# Tuning a minibinder against an archaeal DUF35 protein

A threonine on one of the target's strands sat beneath phenylalanine, isoleucine and methionine side chains from two helices of the starting binder. The target was an archaeal DUF35 domain-containing protein, and the binder had 91 residues. All structures and binding effects described here were computed, not measured.

Target: MSGLPVIKSRKLEITYNIPISKTVRFWEGLKEGKILATRCRNCGKLHFPPAADCSQCYSSDMEWVELSGEGRLVTYTHVIVRPKSFQEEQPYTVGIAELKEGVKVLAWLTDVKRKDIKIGMELKMVPKQLPDGRIAYVFKPLTTRE

Starting binder: GDEEEEFEFVLSEEEEAAFFFFLQLLIEIGFDFSGVSSEDIAEAMEALREAEPYFSRSPSENRLRRLLSQLQQAKSFKEQLRIFLRFLKSQ

Here is the predicted structure of the unmutated complex.
Amino acid sequence: MSGLPVIKSRKLEITYNIPISKTVRFWEGLKEGKILATRCRNCGKLHFPPAADCSQCYSSDMEWVELSGEGRLVTYTHVIVRPKSFQEEQPYTVGIAELKEGVKVLAWLTDVKRKDIKIGMELKMVPKQLPDGRIAYVFKPLTTRE
Amino acid sequence: GDEEEEFEFVLSEEEEAAFFFFLQLLIEIGFDFSGVSSEDIAEAMEALREAEPYFSRSPSENRLRRLLSQLQQAKSFKEQLRIFLRFLKSQ
């Protein structure tokens, strides 16, 4: 692995590439309901997805930290991907959120109707088991109901 | 109102991959999306469709490092988009 971020995006259809040395711990954390990131001990930069080396100061002295998963929607867009097969199109919303810890995360936005999506809405980043058995992470509204 | 606030884009799998790759690179370099509107995102998606991106192979490590450096030096989303489009068209 080159060590640079390479993403085959789409937990629906495209696989994220995460450096091999970090994949196991990140995925084990997801199965336990934890969202793990790495933080550079030298300069303090927080990395998500987790990174083995700091992108700012290039130190390899990284520590694992757990993120709250709570944040706010920064921007979003609705996507329909036209598959090469005759399967029905599956529209989805992808969003970028800023978590309380200051990192930005790209993920599928779920559990909200399109009309209710608003910039600045509070979100919770959570693990989600996909139909094929893989585990991923998504955003959902951080709401309290009556 | 029949439209306006929602954008819905029909992308090929290659266009979707390019779109997510671009956004993730910007996240990696710490770009501040707070000034990026839905219209800016739509412009980026349309530009990627016009570029007809091709992802049958991974770029070399040196090409990726140069791209990240250029994106980090850029001061705006539009400049970053231009840099990324040049990357897609280059060998």
């Amino acid at each position: 692995m080159s060590g640079l971020p390479v993403i085959k995006s789409r937990k629906l259809e495209i696989t994220y590439n995460i450096p091999i040395s970090k994949t196991v711990r990140f995925w084990e954390g997801l199965k336990e309901g934890k969202i793990l990131a790495t933080r550079c001990r030298n300069c303090g930069k927080l990395h998500f997805p987790p990174a083995a080396d700091c992108s700012q100061c290039y130190s390899s002295d990284m520590e694992w930290v757990e993120l709250s998963g709570e944040g706010r929607l920064v921007t979003y867009t609705h996507v329909i991907v036209r598959p090469k097969s005759f399967q029905e199109e599956q529209p989805y919303t992808v969003g970028i959120a800023e978590l309380k810890e200051g990192v930005k995360v790209l993920a599928w936005l779920t559990d909200v109707k399109r009309k209710d999506i608003k910039i600045g809405m509070e979100l919770k980043m959570v693990p989600k088991q996909l139909p094929d058995g893989r585990i991923a992470y998504v955003f959902k509204p951080l709401t309290t109901r009556e | 109102g029949d439209e306006e606030e929602e954008f819905e884009f029909v992308l090929s799998e290659e266009e979707e991959a390019a779109f997510f790759f671009f956004l993730q690179l910007l996240i990696e370099i710490g770009f501040d999306f707070s000034g990026v509107s839905s219209e800016d995102i739509a412009e980026a998606m349309e530009a990627l469709r016009e570029a007809e991106p091709y992802f049958s192979r991974s770029p070399s490590e040196n090409r990726l490092r140069r791209l990240l450096s250029q994106l980090q030096q850029a001061k705006s989303f539009k400049e970053q988009l231009r840099i990324f489009l040049r990357f897609l068209k280059s060998q």

Every mutation was made in the binder, on the best design so far.

## 1. Ala17 and Leu23

Changing alanine 17 to methionine and leucine 23 to isoleucine presumably left binding on par with the starting design. Within the first helix, Met17 reached target Lys11, while Ile23 kept the leucine's contact with target Leu106 and added Ile96. The pose shifted, but the extra packing brought no net gain, and neither mutation was kept.

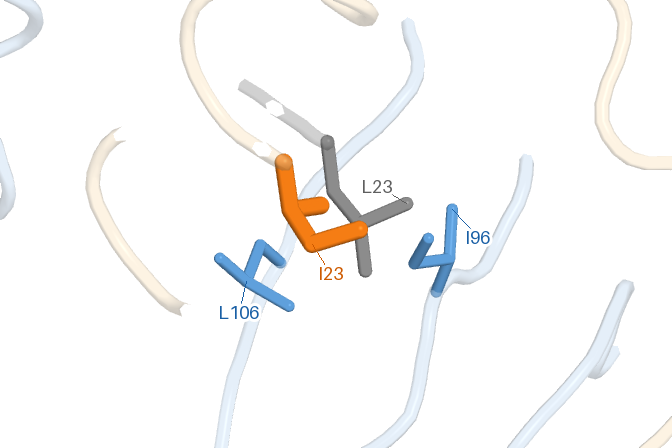
Leucine 23 to isoleucine near target Ile96 and Leu106, with the old side chain gray, the new one orange and target residues blue. In every panel, a dashed line is a polar contact in that particular model; the text goes by what most predictions agree on, which may be fewer bonds.

## 2. Phe9

Mutating phenylalanine 9 to alanine greatly strengthened predicted binding. This loop residue hydrogen-bonded to target Ile80 backbone to backbone, which alanine did equally well. Removing the ring may have let the binder settle better: the pose moved, and binder Ser38 gained a hydrogen bond to the backbone of target Tyr76. Ala9 was carried forward.

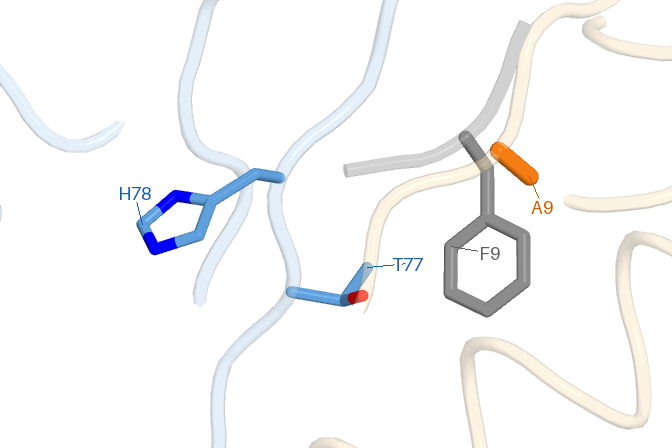
Phenylalanine 9 to alanine, with target Thr77 and His78.

## 3. Phe21

For phenylalanine 21 to tyrosine, the affinity prediction showed no real departure from the best design so far. The first-helix phenylalanine had rested on target Tyr16, whereas tyrosine found no lasting partner, suggesting that this contact was dispensable. Phe21 stayed.

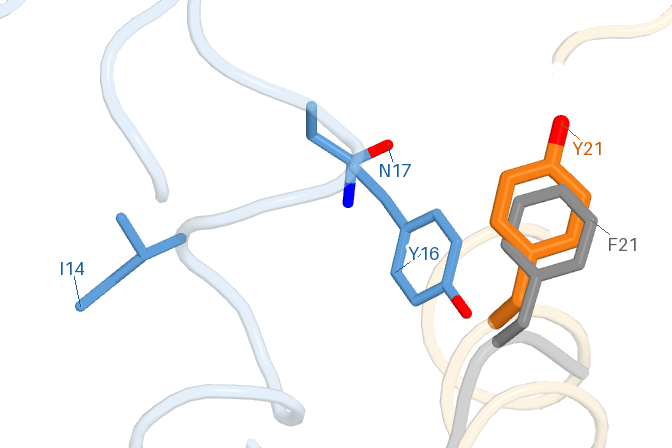
Phenylalanine 21 to tyrosine, with target Ile14, Tyr16 and Asn17.

## 4. Ala42 and Met45

Alanine 42 to tyrosine with methionine 45 to glutamine sharply weakened modelled binding. In the second helix, Ala42 had grazed target Thr77 and Met45 had packed against it. The mutant could not be placed reliably and was dropped. Tyrosine may have been too bulky there, though the two mutations could not be separated.

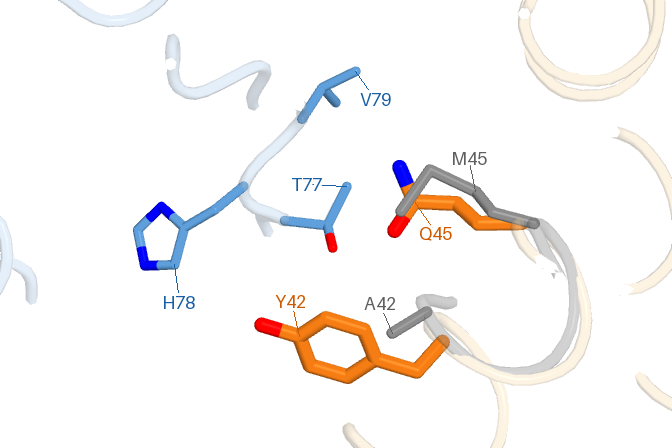
Alanine 42 to tyrosine and methionine 45 to glutamine, laid onto the earlier pose, with target Thr77, His78 and Val79.

## 5. Glu8 and Ile41

Glutamate 8 to leucine plus isoleucine 41 to asparagine presumably made a far poorer binder. Loop residue Glu8 had lain against target Ile80 and formed a salt bridge with Arg114, while Ile41 in the second helix covered target Thr75 and Thr77. No dependable pose emerged. Losing either the charge or the nonpolar cover could explain that, and both mutations were discarded.

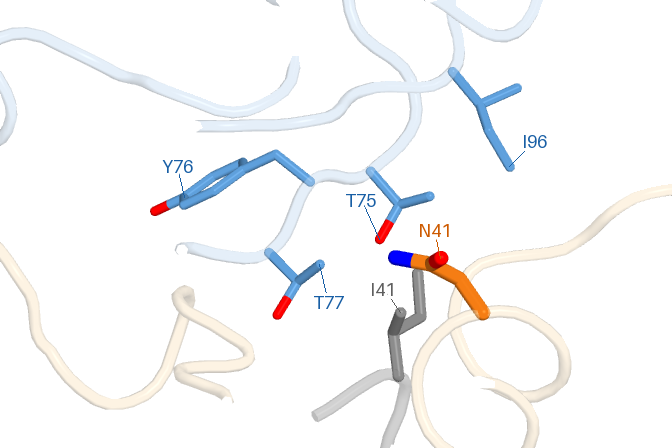
Isoleucine 41 to asparagine, with target Thr75, Tyr76, Thr77 and Ile96.

## 6. Phe7 and Ser12

Phenylalanine 7 to tyrosine with serine 12 to tryptophan cut predicted binding severely. Both loop residues had only brushed the target, and Tyr7 made no steady contact. Trp12 packed on target Val79 and Tyr92, but the pose shifted, breaking Glu8's contacts and Ala9's backbone bond. The large ring may have pried the binder's loop away. Neither mutation was kept.

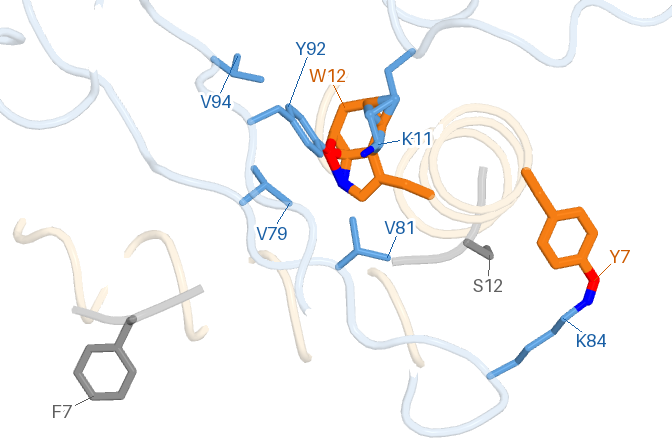
Phenylalanine 7 to tyrosine and serine 12 to tryptophan, with the old binder laid onto the new pose near target Val79, Val81 and Tyr92.

## 7. Glu16

With glutamate 16 to aspartate, expected affinity fell far below the best design so far, and the pose became uncertain. From the first helix, Glu16 had packed on target Val81 and hydrogen-bonded to Tyr92. Aspartate has the same charge but is one methylene shorter, so reach probably mattered. Glu16 stayed.

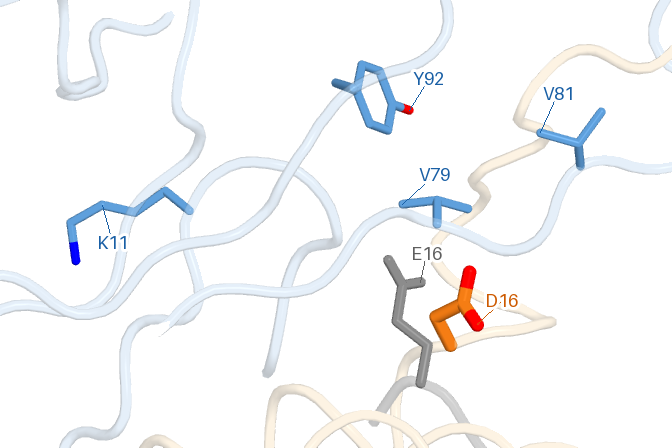
Glutamate 16 to aspartate, with target Val79, Val81 and Tyr92.

## 8. Glu8 and Phe33

Glutamate 8 to aspartate and phenylalanine 33 to leucine greatly weakened computed binding, leaving no trustworthy pose. The shorter acid may have fallen short of target Arg114, or leucine may have underfilled the space where the Phe33 loop met target Thr75 and Ile96. The pair was set aside.

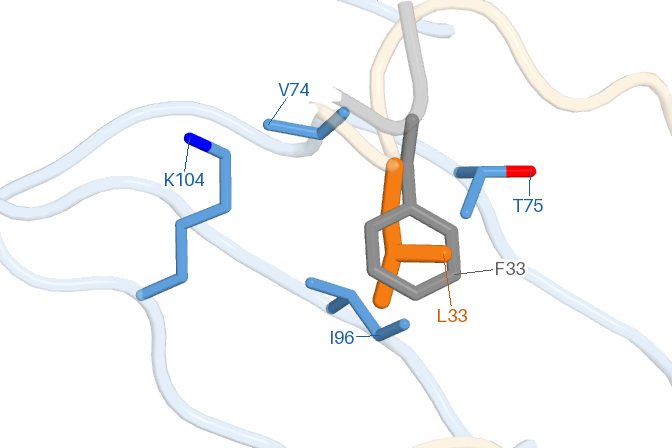
Phenylalanine 33 to leucine, laid onto the earlier pose, with target Val74, Thr75, Ile96 and Lys104.

## 9. Phe20 and Met45

Phenylalanine 20 to leucine with methionine 45 to glutamine presumably improved on the best design so far. In the first helix, Leu20 kept target Leu12 and Val94 but gave up Tyr92 and Leu106. Where methionine had simply packed, the Gln45 amide hydrogen-bonded to target Thr77 and the His78 backbone.

As the pose shifted, Ala9 lost its backbone bond, while binder Val10 met target Glu89, binder Glu14 paired with Lys84, and binder Glu16 packed on Tyr92. Both mutations were carried forward, with the credit undivided. Gln45's acceptability here pointed to Tyr42 as the likelier problem in mutant 4.

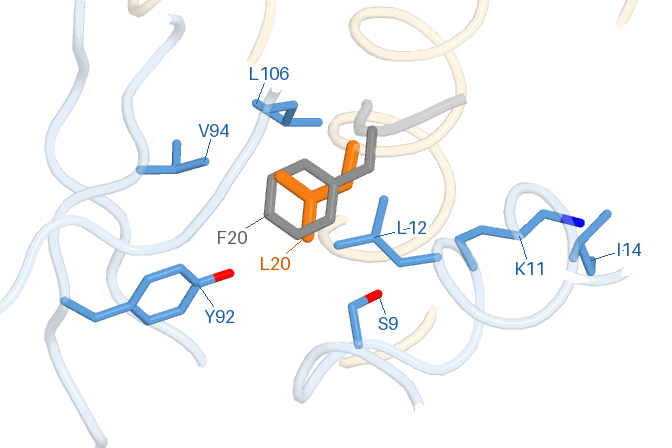
Phenylalanine 20 to leucine, with target Leu12, Tyr92, Val94 and Leu106.

## 10. Phe33

Phenylalanine 33 to isoleucine weakened predicted binding drastically, with no convincing pose. Together with mutant 8, this suggested that smaller aliphatic side chains could not replace the broad ring against target Thr75 and Ile96. Phe33 stayed.

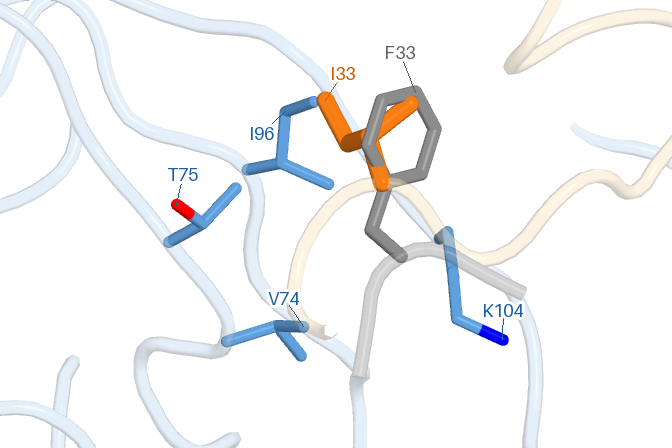
Phenylalanine 33 to isoleucine, laid onto the earlier pose, with target Val74, Thr75, Ile96 and Lys104.

## 11. Val10 and Ser37

For valine 10 to glutamate with serine 37 to threonine, predicted affinity declined steeply and no reliable pose remained. Loop residue Val10 had touched target Ile80, Arg82 and Glu89, while Ser37, in another loop, had no steady partner. Repulsion from Glu89 was conceivable, as was a loop disturbed by threonine's branching. Both mutations were dropped.

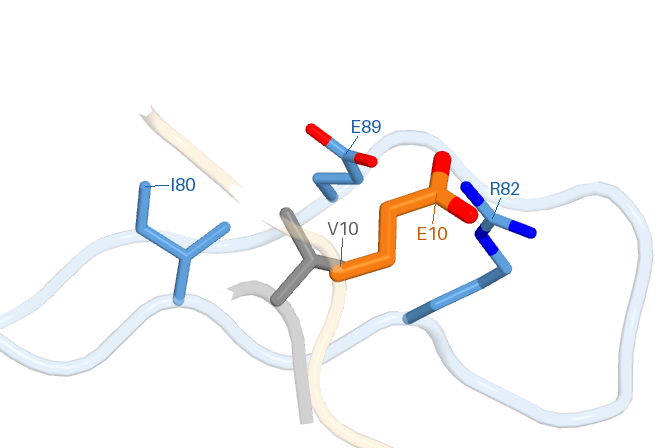
Valine 10 to glutamate, laid onto the earlier pose, with target Ile80, Arg82 and Glu89.

## 12. Phe21

Phenylalanine 21 to glutamate heavily weakened modelled binding and left the pose unresolved. The ring had by then been resting on target Ile14. Since tyrosine had been tolerated without a steady contact, the trouble may have been the new charge or the loss of a ring that supported the binder's fold. Phe21 was retained.

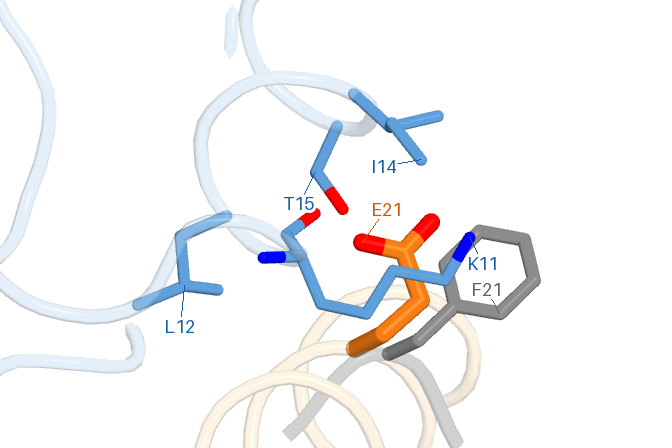
Phenylalanine 21 to glutamate, laid onto the earlier pose, with target Lys11, Leu12, Ile14 and Thr15.

## 13. Ala17 and Gly30

Alanine 17 to glutamate with glycine 30 to aspartate presumably produced a binder superior to the best design so far. Unlike alanine, Glu17 reached target Ile14, probably with the nonpolar part of its side chain. Loop position 30 had no steady contact before or after. Both were carried forward, though neither was tested alone.

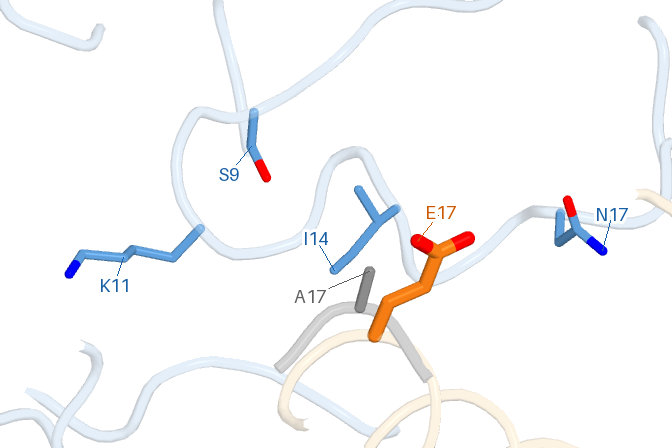
Alanine 17 to glutamate, with target Lys11, Ile14 and Asn17.

## 14. Glu61

Glutamate 61 to arginine lowered predicted binding substantially and was not kept. This third-helix position went from no steady contact to grazing target Asp53. The pose shifted, with Glu17 leaving target Ile14 while Leu20 and Leu23 gained packing. These contacts did not explain so large a loss.

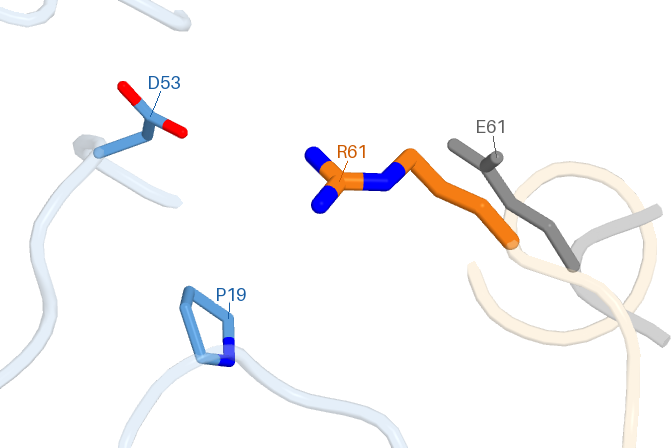
Glutamate 61 to arginine, with target Pro19 and Asp53.

## 15. Val10 and Gln72

With valine 10 to glutamate and glutamine 72 to arginine, expected affinity stayed about level. Glu10 kept valine's packing on target Ile80 and Arg82 and added a backbone hydrogen bond to Arg82, but sat near the like-charged Glu89. Position 72, in the third helix, remained off the interface, and Glu17 lost target Ile14.

Glu10 was thus tolerable here, casting suspicion on Thr37 in mutant 11, although the background differed. Neither mutation was adopted.

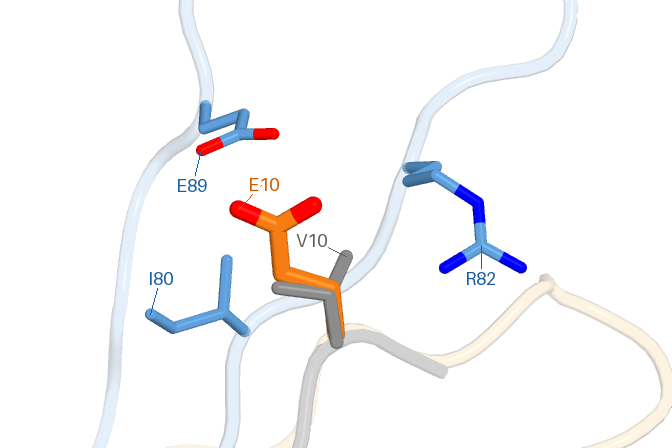
Valine 10 to glutamate, with target Ile80, Arg82 and Glu89.

## 16. Ser58

Serine 58 to leucine markedly weakened computed binding. The loop serine had hydrogen-bonded to target Asn17, which leucine only brushed, and Glu8 also lost target Ile80 and Arg114. A small polar side chain seemed the better fit, so Ser58 stayed.

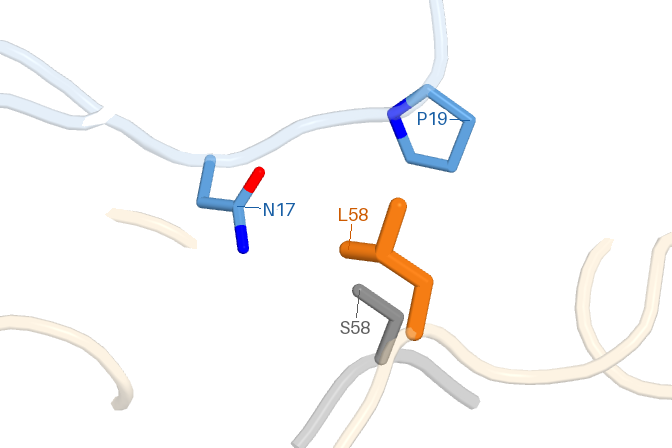
Serine 58 to leucine, with target Asn17 and Pro19.

## 17. Ser38

Serine 38 to asparagine presumably left binding on par with the best design so far. This second-helix residue still packed on target Tyr76 and now hydrogen-bonded to it too. Binder Leu64 reached target Leu4, while Glu17 again lost Ile14. With no net benefit, Ser38 was retained.

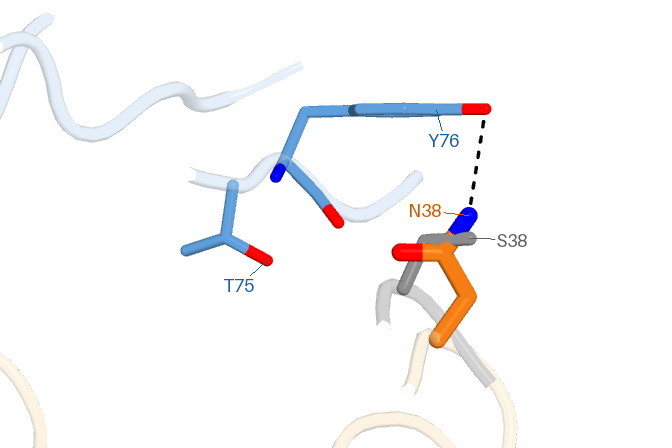
Serine 38 to asparagine, with target Thr75 and Tyr76.

## What this target wants

The best design overall was mutant 13, carrying Ala9, Glu17, Leu20, Asp30 and Gln45. It had a confidently modelled interface and was predicted to bind far better than the starting design.

Final binder: GDEEEEFEAVLSEEEEEAFLFFLQLLIEIDFDFSGVSSEDIAEAQEALREAEPYFSRSPSENRLRRLLSQLQQAKSFKEQLRIFLRFLKSQ

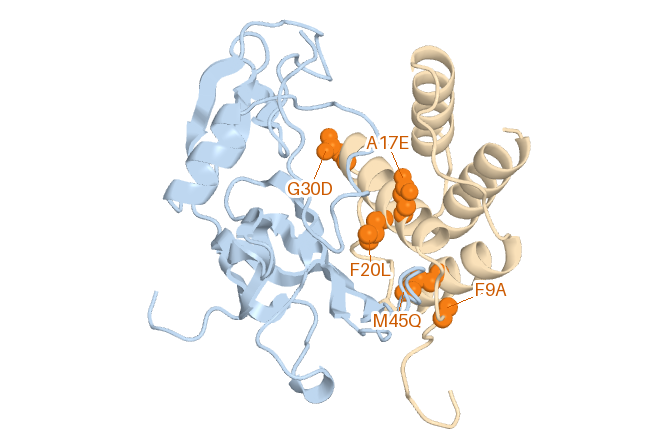
The final complex, with the target pale blue, the binder pale orange and side chains that differ from the start as orange spheres.

The predictions favored a nonpolar center. Binder Phe19, Leu20, Leu23, Ile27, Phe33 and Ile41 covered target strand residues including Thr75, Thr77, Val94, Ile96 and Leu106, and position 33 appeared to need its aromatic ring.

Around that center, they favored polar groups of the right length: binder Glu16 to target Tyr92, Ser58 to Asn17, and Gln45 to Thr77 and the His78 backbone. Binder Glu8 and Glu14 paired with target Arg114 and Lys84, although neither was mutated alone. Binder Leu11 bonded to the backbone of target Ile80 and Arg82, and nearby position 9 did best when small.

The predictions argued against shortening Glu16, replacing Phe33 with an aliphatic residue, or placing glutamate at 21, leucine at 58 or arginine at 61. Bulky rings at 12 and 42 were suspect, but were tested only in pairs. Added contacts alone did not ensure better predicted binding, particularly when existing ones were lost.